The target is a bacterial DUF523 domain-containing protein.

Target sequence: MSSPSRPKVVVSSCLEFDSCRYDGQKVSSPAVLHLRKHVEFIPVCPELEMGLGVPRDPIRIVRSPGGLCLIQPATGKDFTGEMKAFVGSFLDSVGEVDGFILKNRSPSCGIGDVKIYSGVDAESPSGKGCGFFGSEVLRRFGHLVVEAEERLNDSELREHFLAKLVALHRSRSR

Starting binder: QKEEITEKDFIEYLSDYDEDDAKRFFKILVKFPNEDYNYGSGGYDKSYQNVVDAILEYKKEKQ

Predicted complex (target, then binder):
Amino acid sequence: MSSPSRPKVVVSSCLEFDSCRYDGQKVSSPAVLHLRKHVEFIPVCPELEMGLGVPRDPIRIVRSPGGLCLIQPATGKDFTGEMKAFVGSFLDSVGEVDGFILKNRSPSCGIGDVKIYSGVDAESPSGKGCGFFGSEVLRRFGHLVVEAEERLNDSELREHFLAKLVALHRSRSR
Amino acid sequence: QKEEITEKDFIEYLSDYDEDDAKRFFKILVKFPNEDYNYGSGGYDKSYQNVVDAILEYKKEKQ
Repeated sequence: MSSPSRPKVVVSSCLEFDSCRYDGQKVSSPAVLHLRKHVEFIPVCPELEMGLGVPRDPIRIVRSPGGLCLIQPATGKDFTGEMKAFVGSFLDSVGEVDGFILKNRSPSCGIGDVKIYSGVDAESPSGKGCGFFGSEVLRRFGHLVVEAEERLNDSELREHFLAKLVALHRSRSR
Repeated sequence: QKEEITEKDFIEYLSDYDEDDAKRFFKILVKFPNEDYNYGSGGYDKSYQNVVDAILEYKKEKQ
């Protein structure tokens, strides 16, 4: 008797997989450790993949007249174009996936809790929103199972997430 | 007026899974029914309704 195929989930790679935070850290995630027994993970670090290194100076989202920009305050460099190009290419090529687990507050991966600044050198944020990767995930794949990692520390929300993944995967793998 | 899925429907839908696991998944799904989850200004979660729709489609095909 064969086991059913596992749901596929894109995950921010700093969550248990890679030491790719801007400061070289890897983030401990009990939720990811629990779920890896039940899902196939596809790790991604948008900041590394679009050309930033490890270690790297931090980046932030800045409001400008033309829209939101991804700026590195220490250098003044604008990475908006490179990030958008990577995000588009990755999501175009990722194949059939059932869900996403995204690192909270990341200017690339965050969904709803990312600081947005009124200027490159502003001392405090003017608001919150989504990172460039997280925003595009919600736009393209909001019909799939998308979650912020910290919400999955609640065991009921984690089980609900898994139940939805399993059910959606079944409908798509026929 | 929306159709509801039953535990029996869900177990049949996940017939490749262990029945106790399928029952557990059903119980957690119905605990949070019709949840449109909004990730702030960035989007929303419609995955629960897509699950219900897929199961109802499967049920029609088996009748």

All the structures and binding outcomes here come from computation, and none has been measured.

The first design is D16F/G42L/D45S. In the starting binder, Asp16 grazes the target's Pro4, Gly42 makes no lasting contact, and Asp45 forms a salt bridge with the target's Lys164. Predicted binding is far weaker, and the start remains the running best. The model cannot place this variant reliably, so there are no new contacts to read. Losing the salt bridge could matter, as could stiffening a loop by replacing its glycine, but the edits can't be separated.

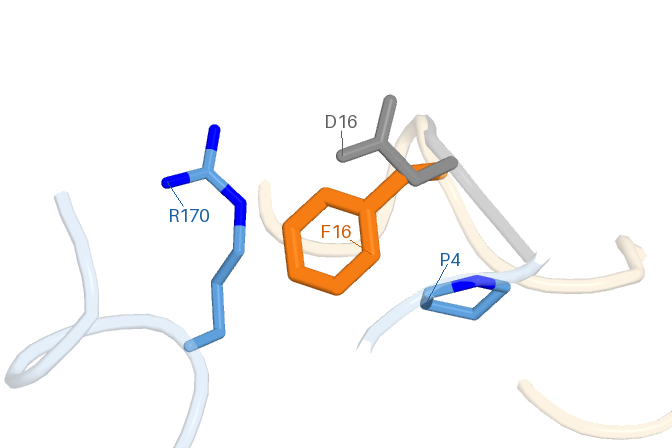
D16F laid onto the earlier design's pose near the target's Pro4 and Arg170, with the old side chain gray, the new one orange and target residues blue. Only one of the repeated predictions is pictured each time, with dashes for its possible hydrogen bonds; some don't hold up in repeat predictions, and the text doesn't count them.

Y44K changes a loop tyrosine that only brushes the target's Gly142. Predicted binding stays about the same, and the edit is not kept. Lys44 has no consistent partner on the target, which suggests the ring was contributing little.

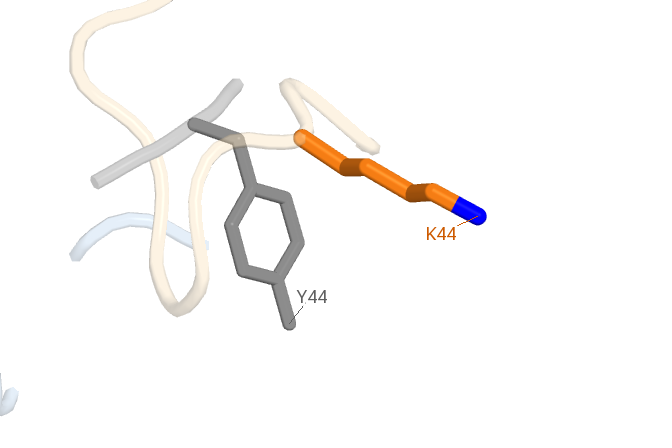
Y44K, with the old binder laid onto the new pose and no target residue near enough to draw.

Next comes S47E, in the binder's third helix. Ser47 rests against the target's Val145 and hydrogen-bonds to its Lys164. The result is weaker predicted binding, so the serine stays. Glu47 still touches Val145 and makes a salt bridge to Lys164, but the binder's Val51 loses contact with that lysine. The charge pair probably doesn't repay the cost of fitting a longer, charged side chain beside a hydrophobic residue.

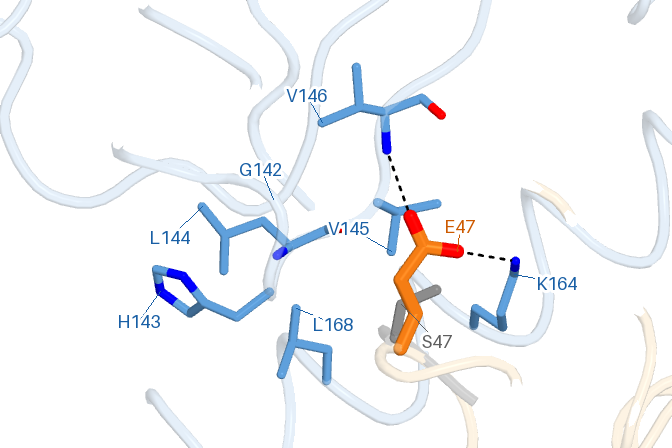
S47E among the target's Gly142 to Val146, Lys164 and Leu168.

F10L/L29F/V51R edits all three binder helices. Phe10 lightly touches the target's Ala167, Leu29 lies against Ala163 and Lys164, and Val51 sits on Lys164, Ala167 and Leu168. Predicted binding is much weaker, and none of the edits is retained. No reliable pose emerges. Arg51 is a reasonable suspect, since it would put a large positive side chain on a mostly nonpolar patch beside a lysine, but this design doesn't isolate it.

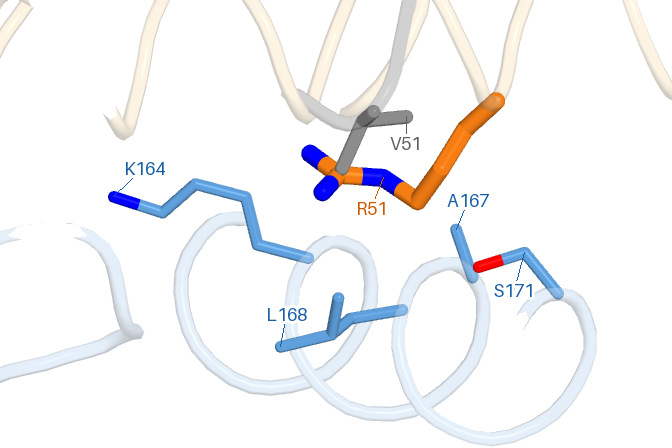
V51R with the target's Lys164, Ala167, Leu168 and Ser171.

In E35S/S47A, the binder gives up Glu35, which skims the target's His160, and Ser47, with its Val145 contact and hydrogen bond to Lys164. Predicted binding is stronger, making this the running best. Ser35 stays clear of the target, while Ala47 nestles against the target's Leu144 and Val145, and the binder's Lys46 picks up His143. A small nonpolar residue may suit this spot better than serine or glutamate, although E35S could share the credit.

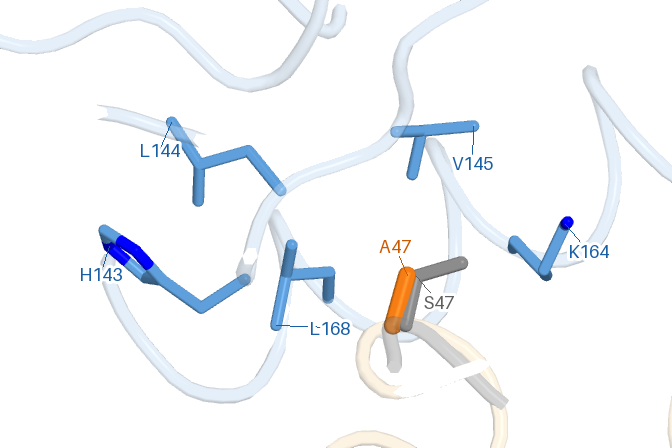
S47A beside the target's His143, Leu144, Val145, Lys164 and Leu168.

Y13F removes a hydroxyl from the binder's first helix. Tyr13 covers the target's Ala167, Arg170 and Ser171, hydrogen-bonding to the backbone of Ala167 and Ser171 and, through its own backbone, to Arg170. There is little change in predicted binding, and the running best stands. Phe13 covers the same residues and keeps the bond to Arg170, so the hydroxyl looks dispensable.

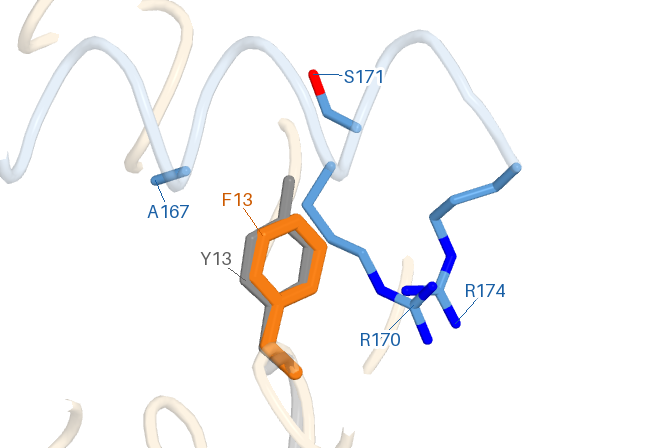
Y13F against the target's Ala167, Arg170, Ser171 and Arg174.

Y17F/Y39R replaces two loop tyrosines. Tyr17 touches the target's Pro4 and Val166, and in the running best Tyr39 lies on the target's Ile111 and Leu138. With both edits, predicted binding is weaker, and they are dropped. Phe17 preserves its contacts, but Arg39 leaves the hydrophobic pair and ends up against the target's Arg151. Lost packing and repulsion between like charges are the likely costs, apparently outweighing a new salt bridge from the binder's Asp16 to Arg170.

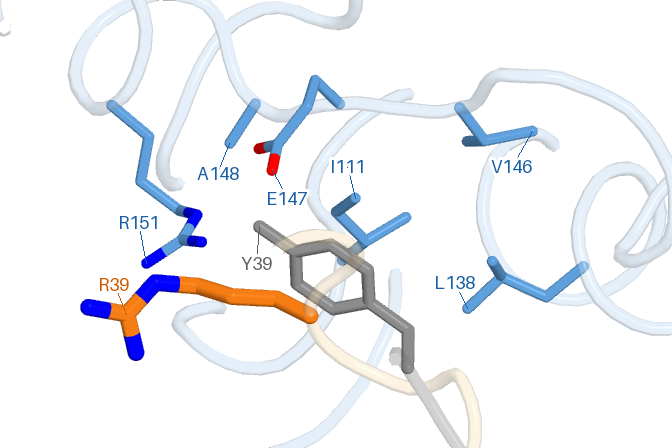
Y39R with the target's Ile111, Leu138, Val146, Glu147, Ala148 and Arg151.

The next design is Y13F/S15P/V51I. Tyr13 has its ring contacts and hydrogen bonds around the target's Ala167, Arg170 and Ser171, Ser15 has no regular partner, and Val51 meets the target's Lys164, Ala167 and Leu168. Predicted binding comes out stronger, and all three edits enter the running best. Phe13 keeps the ring contacts, Pro15 now leans on Arg170, and Ile51 touches the same residues as valine did. The binder's Tyr58 also reaches the target's Arg174, while its Asn50 loses a hydrogen bond to the backbone of His143. Since Y13F alone was neutral, the gain plausibly comes from proline steadying the loop, isoleucine filling more space, or both.

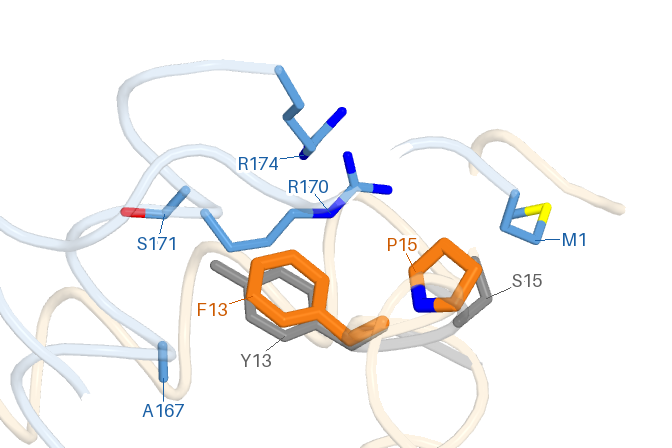
Y13F and S15P with the target's Met1, Ala167, Arg170, Ser171 and Arg174.

K46I swaps out a binder lysine that rests on the target's His143. Predicted binding is essentially unchanged, so Lys46 stays. Isoleucine makes the same contact, suggesting that either side chain offers enough hydrocarbon surface and the charge matters little.

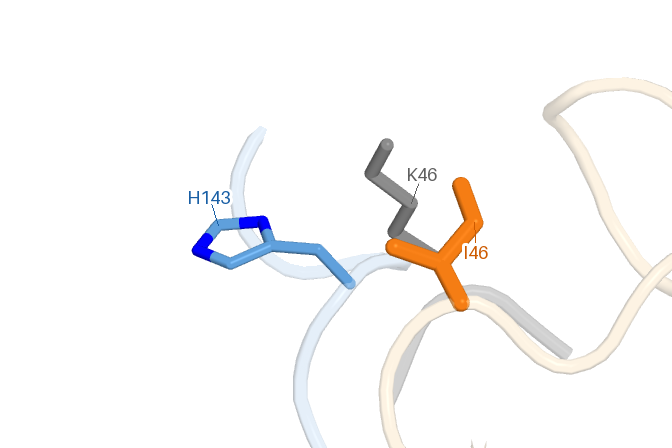
K46I next to the target's His143.

One turn along that helix, N50M replaces an asparagine now only in slight contact with the target's His143. This leaves predicted binding about where it was, and the edit is set aside. Met50 reaches both His143 and Leu168, and the binder's Ala47 gains a backbone hydrogen bond with His143. The contacts don't explain why these additions bring no benefit.

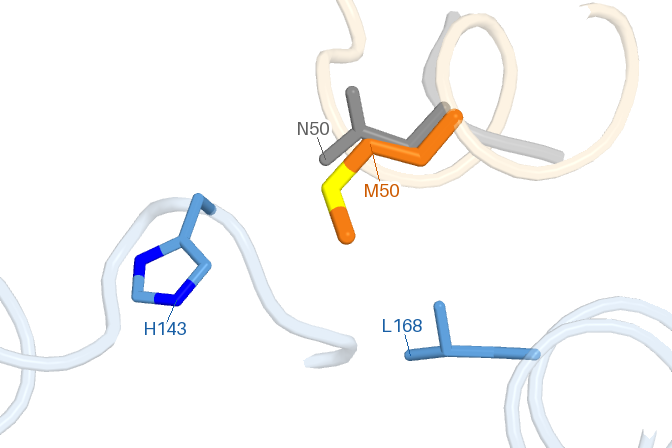
N50M with the target's His143 and Leu168.

D36S edits a loop aspartate that has no persistent contact with the target. Predicted binding holds level, and the running best keeps Asp36. Ser36 only grazes the target's Arg151, so the position seems peripheral.

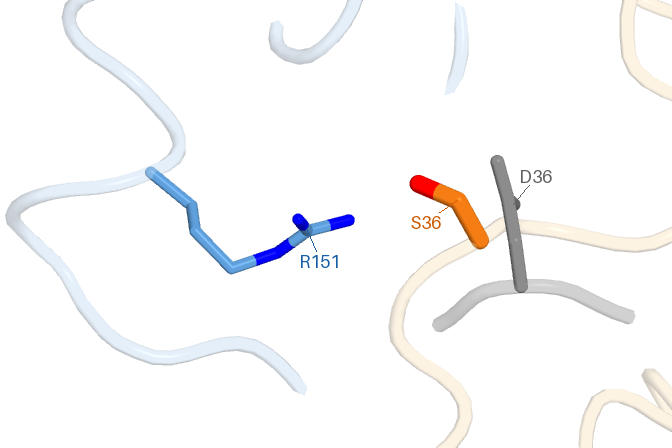
D36S near the target's Arg151.

D36S/Y58N pairs that edit of the unengaged Asp36 with one at Tyr58, which lies against the target's Arg174. Predicted binding is about the same, and neither edit is adopted. Ser36 hydrogen-bonds to the target's Lys164 this time, and Asn58 still touches Arg174, while the binder's Pro15 loses its contact with Arg170. An aromatic ring doesn't appear essential at position 58.

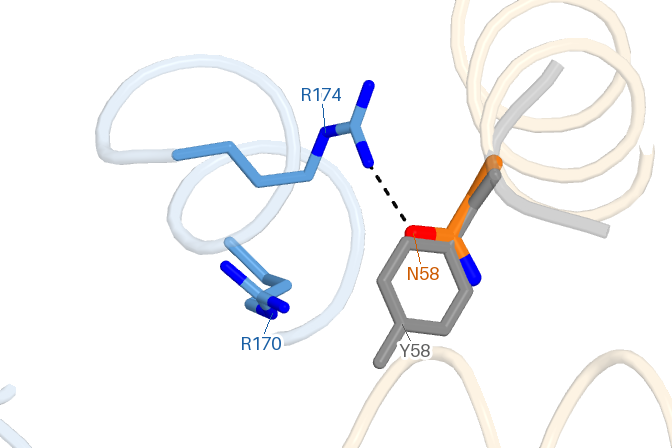
Y58N with the target's Arg170 and Arg174.

L29F now appears on its own. In the running best, Leu29 in the second helix contacts the target's Lys164. Predicted binding is stronger, and the running best takes on Phe29. The ring lies against Lys164, and the residue's backbone hydrogen-bonds to the target's His160. A broader side chain may cover the hydrocarbon stretch of the lysine better. The large loss with F10L/L29F/V51R therefore probably came from the other edits or from the combination.

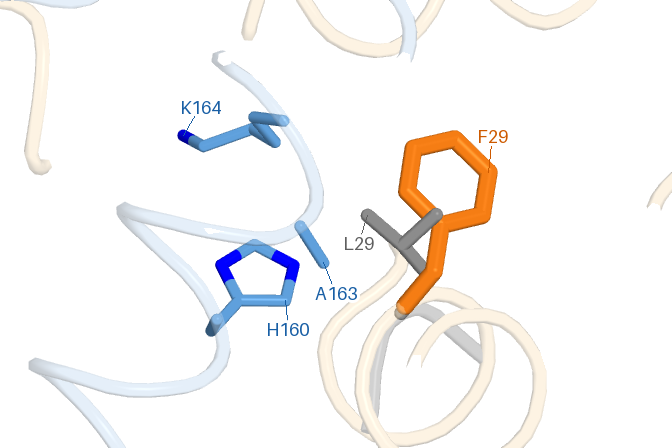
L29F beside the target's His160, Ala163 and Lys164.

L14M/F29L/D36S changes Leu14, which touches the target's Val166 and Arg170, along with Phe29, at His160 and Lys164, and the unengaged Asp36. Predicted binding turns out weaker, so the running best is unchanged. Met14 adds a contact with the target's Ala167 while the binder's Phe13 loses its own, and Ser36 finds no partner. Leu29 keeps both the Lys164 contact and the backbone bond to His160, so that bond doesn't require phenylalanine. Giving up the ring likely explains some of the loss, given the single-edit result, though Met14 may contribute.

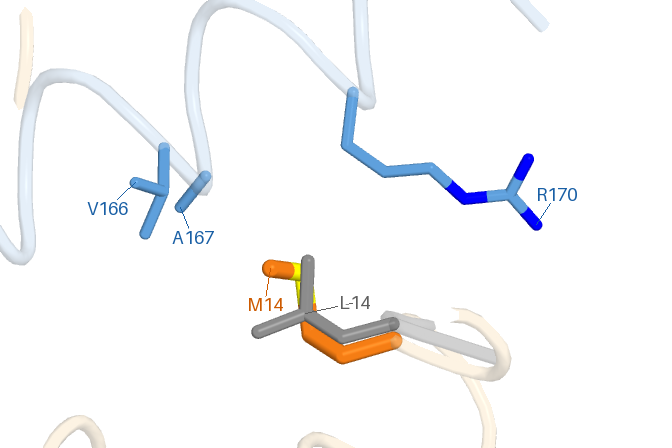
L14M with the target's Val166, Ala167 and Arg170.

E3D shortens a glutamate near the binder's N-terminus that doesn't engage the target. No real difference shows in predicted binding, and Glu3 is retained. Asp3 is just as uninvolved, as one might expect for a conservative swap outside the interface.

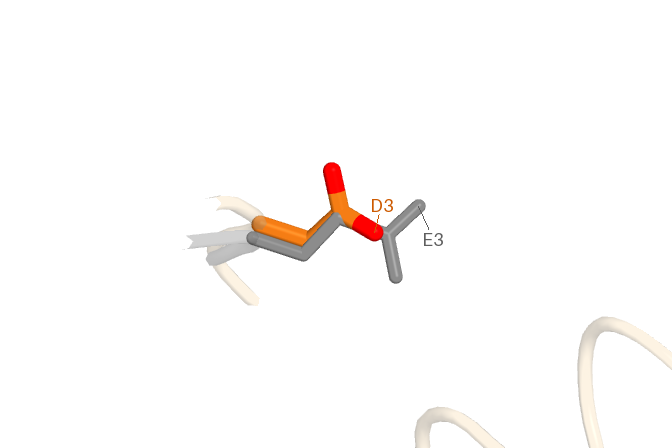
E3D, with no target residue close enough to be shown.

D36S/Y48E alters Asp36, still without a partner, and Tyr48, which brushes the target's His160 and Lys164. Predicted binding is much as before, and the edits are not carried forward. Ser36 stays unengaged, but Glu48 hydrogen-bonds to His160 and forms a salt bridge with Lys164. Meanwhile the binder's Phe29 and Phe32 lose their backbone bonds to His160, so the design may simply trade one set of polar contacts for another.

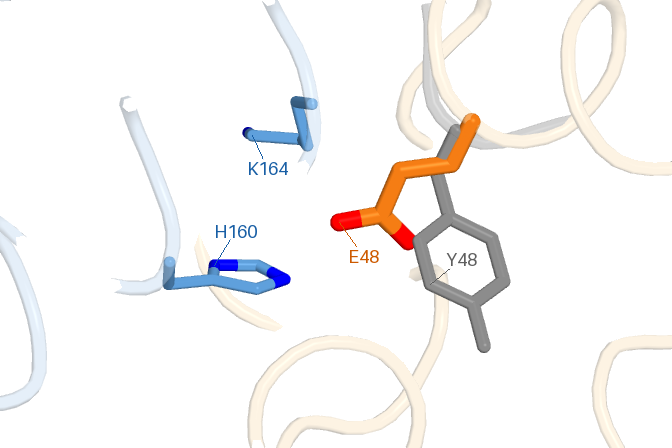
Y48E with the target's His160 and Lys164.

F13Y/F25L/Y48F edits three of the binder's aromatics. Phe13 covers the target's Ala167, Arg170 and Ser171, Phe25 spans Leu162, Ala163 and Val166, and Tyr48 lightly touches His160 and Lys164. Here predicted binding is far weaker, and the edits are discarded. Tyr13 regains a hydrogen bond to the Ser171 backbone and Phe48 remains marginal, but Leu25 reaches only Ala163. Because tyrosine and phenylalanine were interchangeable at position 13 earlier, uncovering Leu162 and Val166 is the likeliest cause, though F25L was never tried alone.

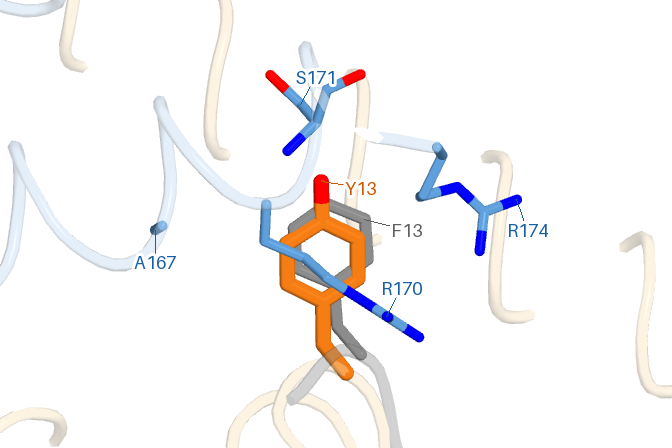
F13Y against the target's Ala167, Arg170, Ser171 and Arg174.

The best design overall carries Y13F/S15P/L29F/E35S/S47A/V51I. Its predicted binding is far stronger than that of the start, and its interface is modelled with confidence.

Final binder: QKEEITEKDFIEFLPDYDEDDAKRFFKIFVKFPNSDYNYGSGGYDKAYQNIVDAILEYKKEKQ

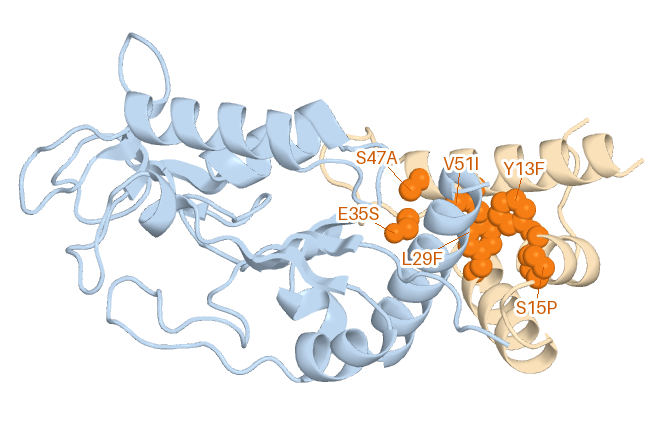
The whole final complex, with the target pale blue, the binder pale orange and side chains that differ from the start as orange spheres.

For this target, the predictions favor nonpolar coverage of the helix running from Glu156 to Ser171. On the binder, that means an aromatic ring at 13 and phenylalanine at 25 and 29, with Leu14, Tyr17, Ile28 and Phe32 completing the surface. Phe29 has the most direct support, from a single edit. Proline at 15, a small alanine at 47 and isoleucine at 51 also fit, though each arrived with other edits.

The final model keeps salt bridges from the binder's Lys31, Asp45 and Glu61 to the target's Glu156, Lys164 and Arg174, respectively, but extra glutamates pairing with Lys164 bring no predicted gain. Binder positions 3, 36, 44, 46, 50 and 58 tolerate the swaps tried. The predictions argue against glutamate at 47 and, less directly, against arginine at 39 or 51 and a smaller side chain at 25.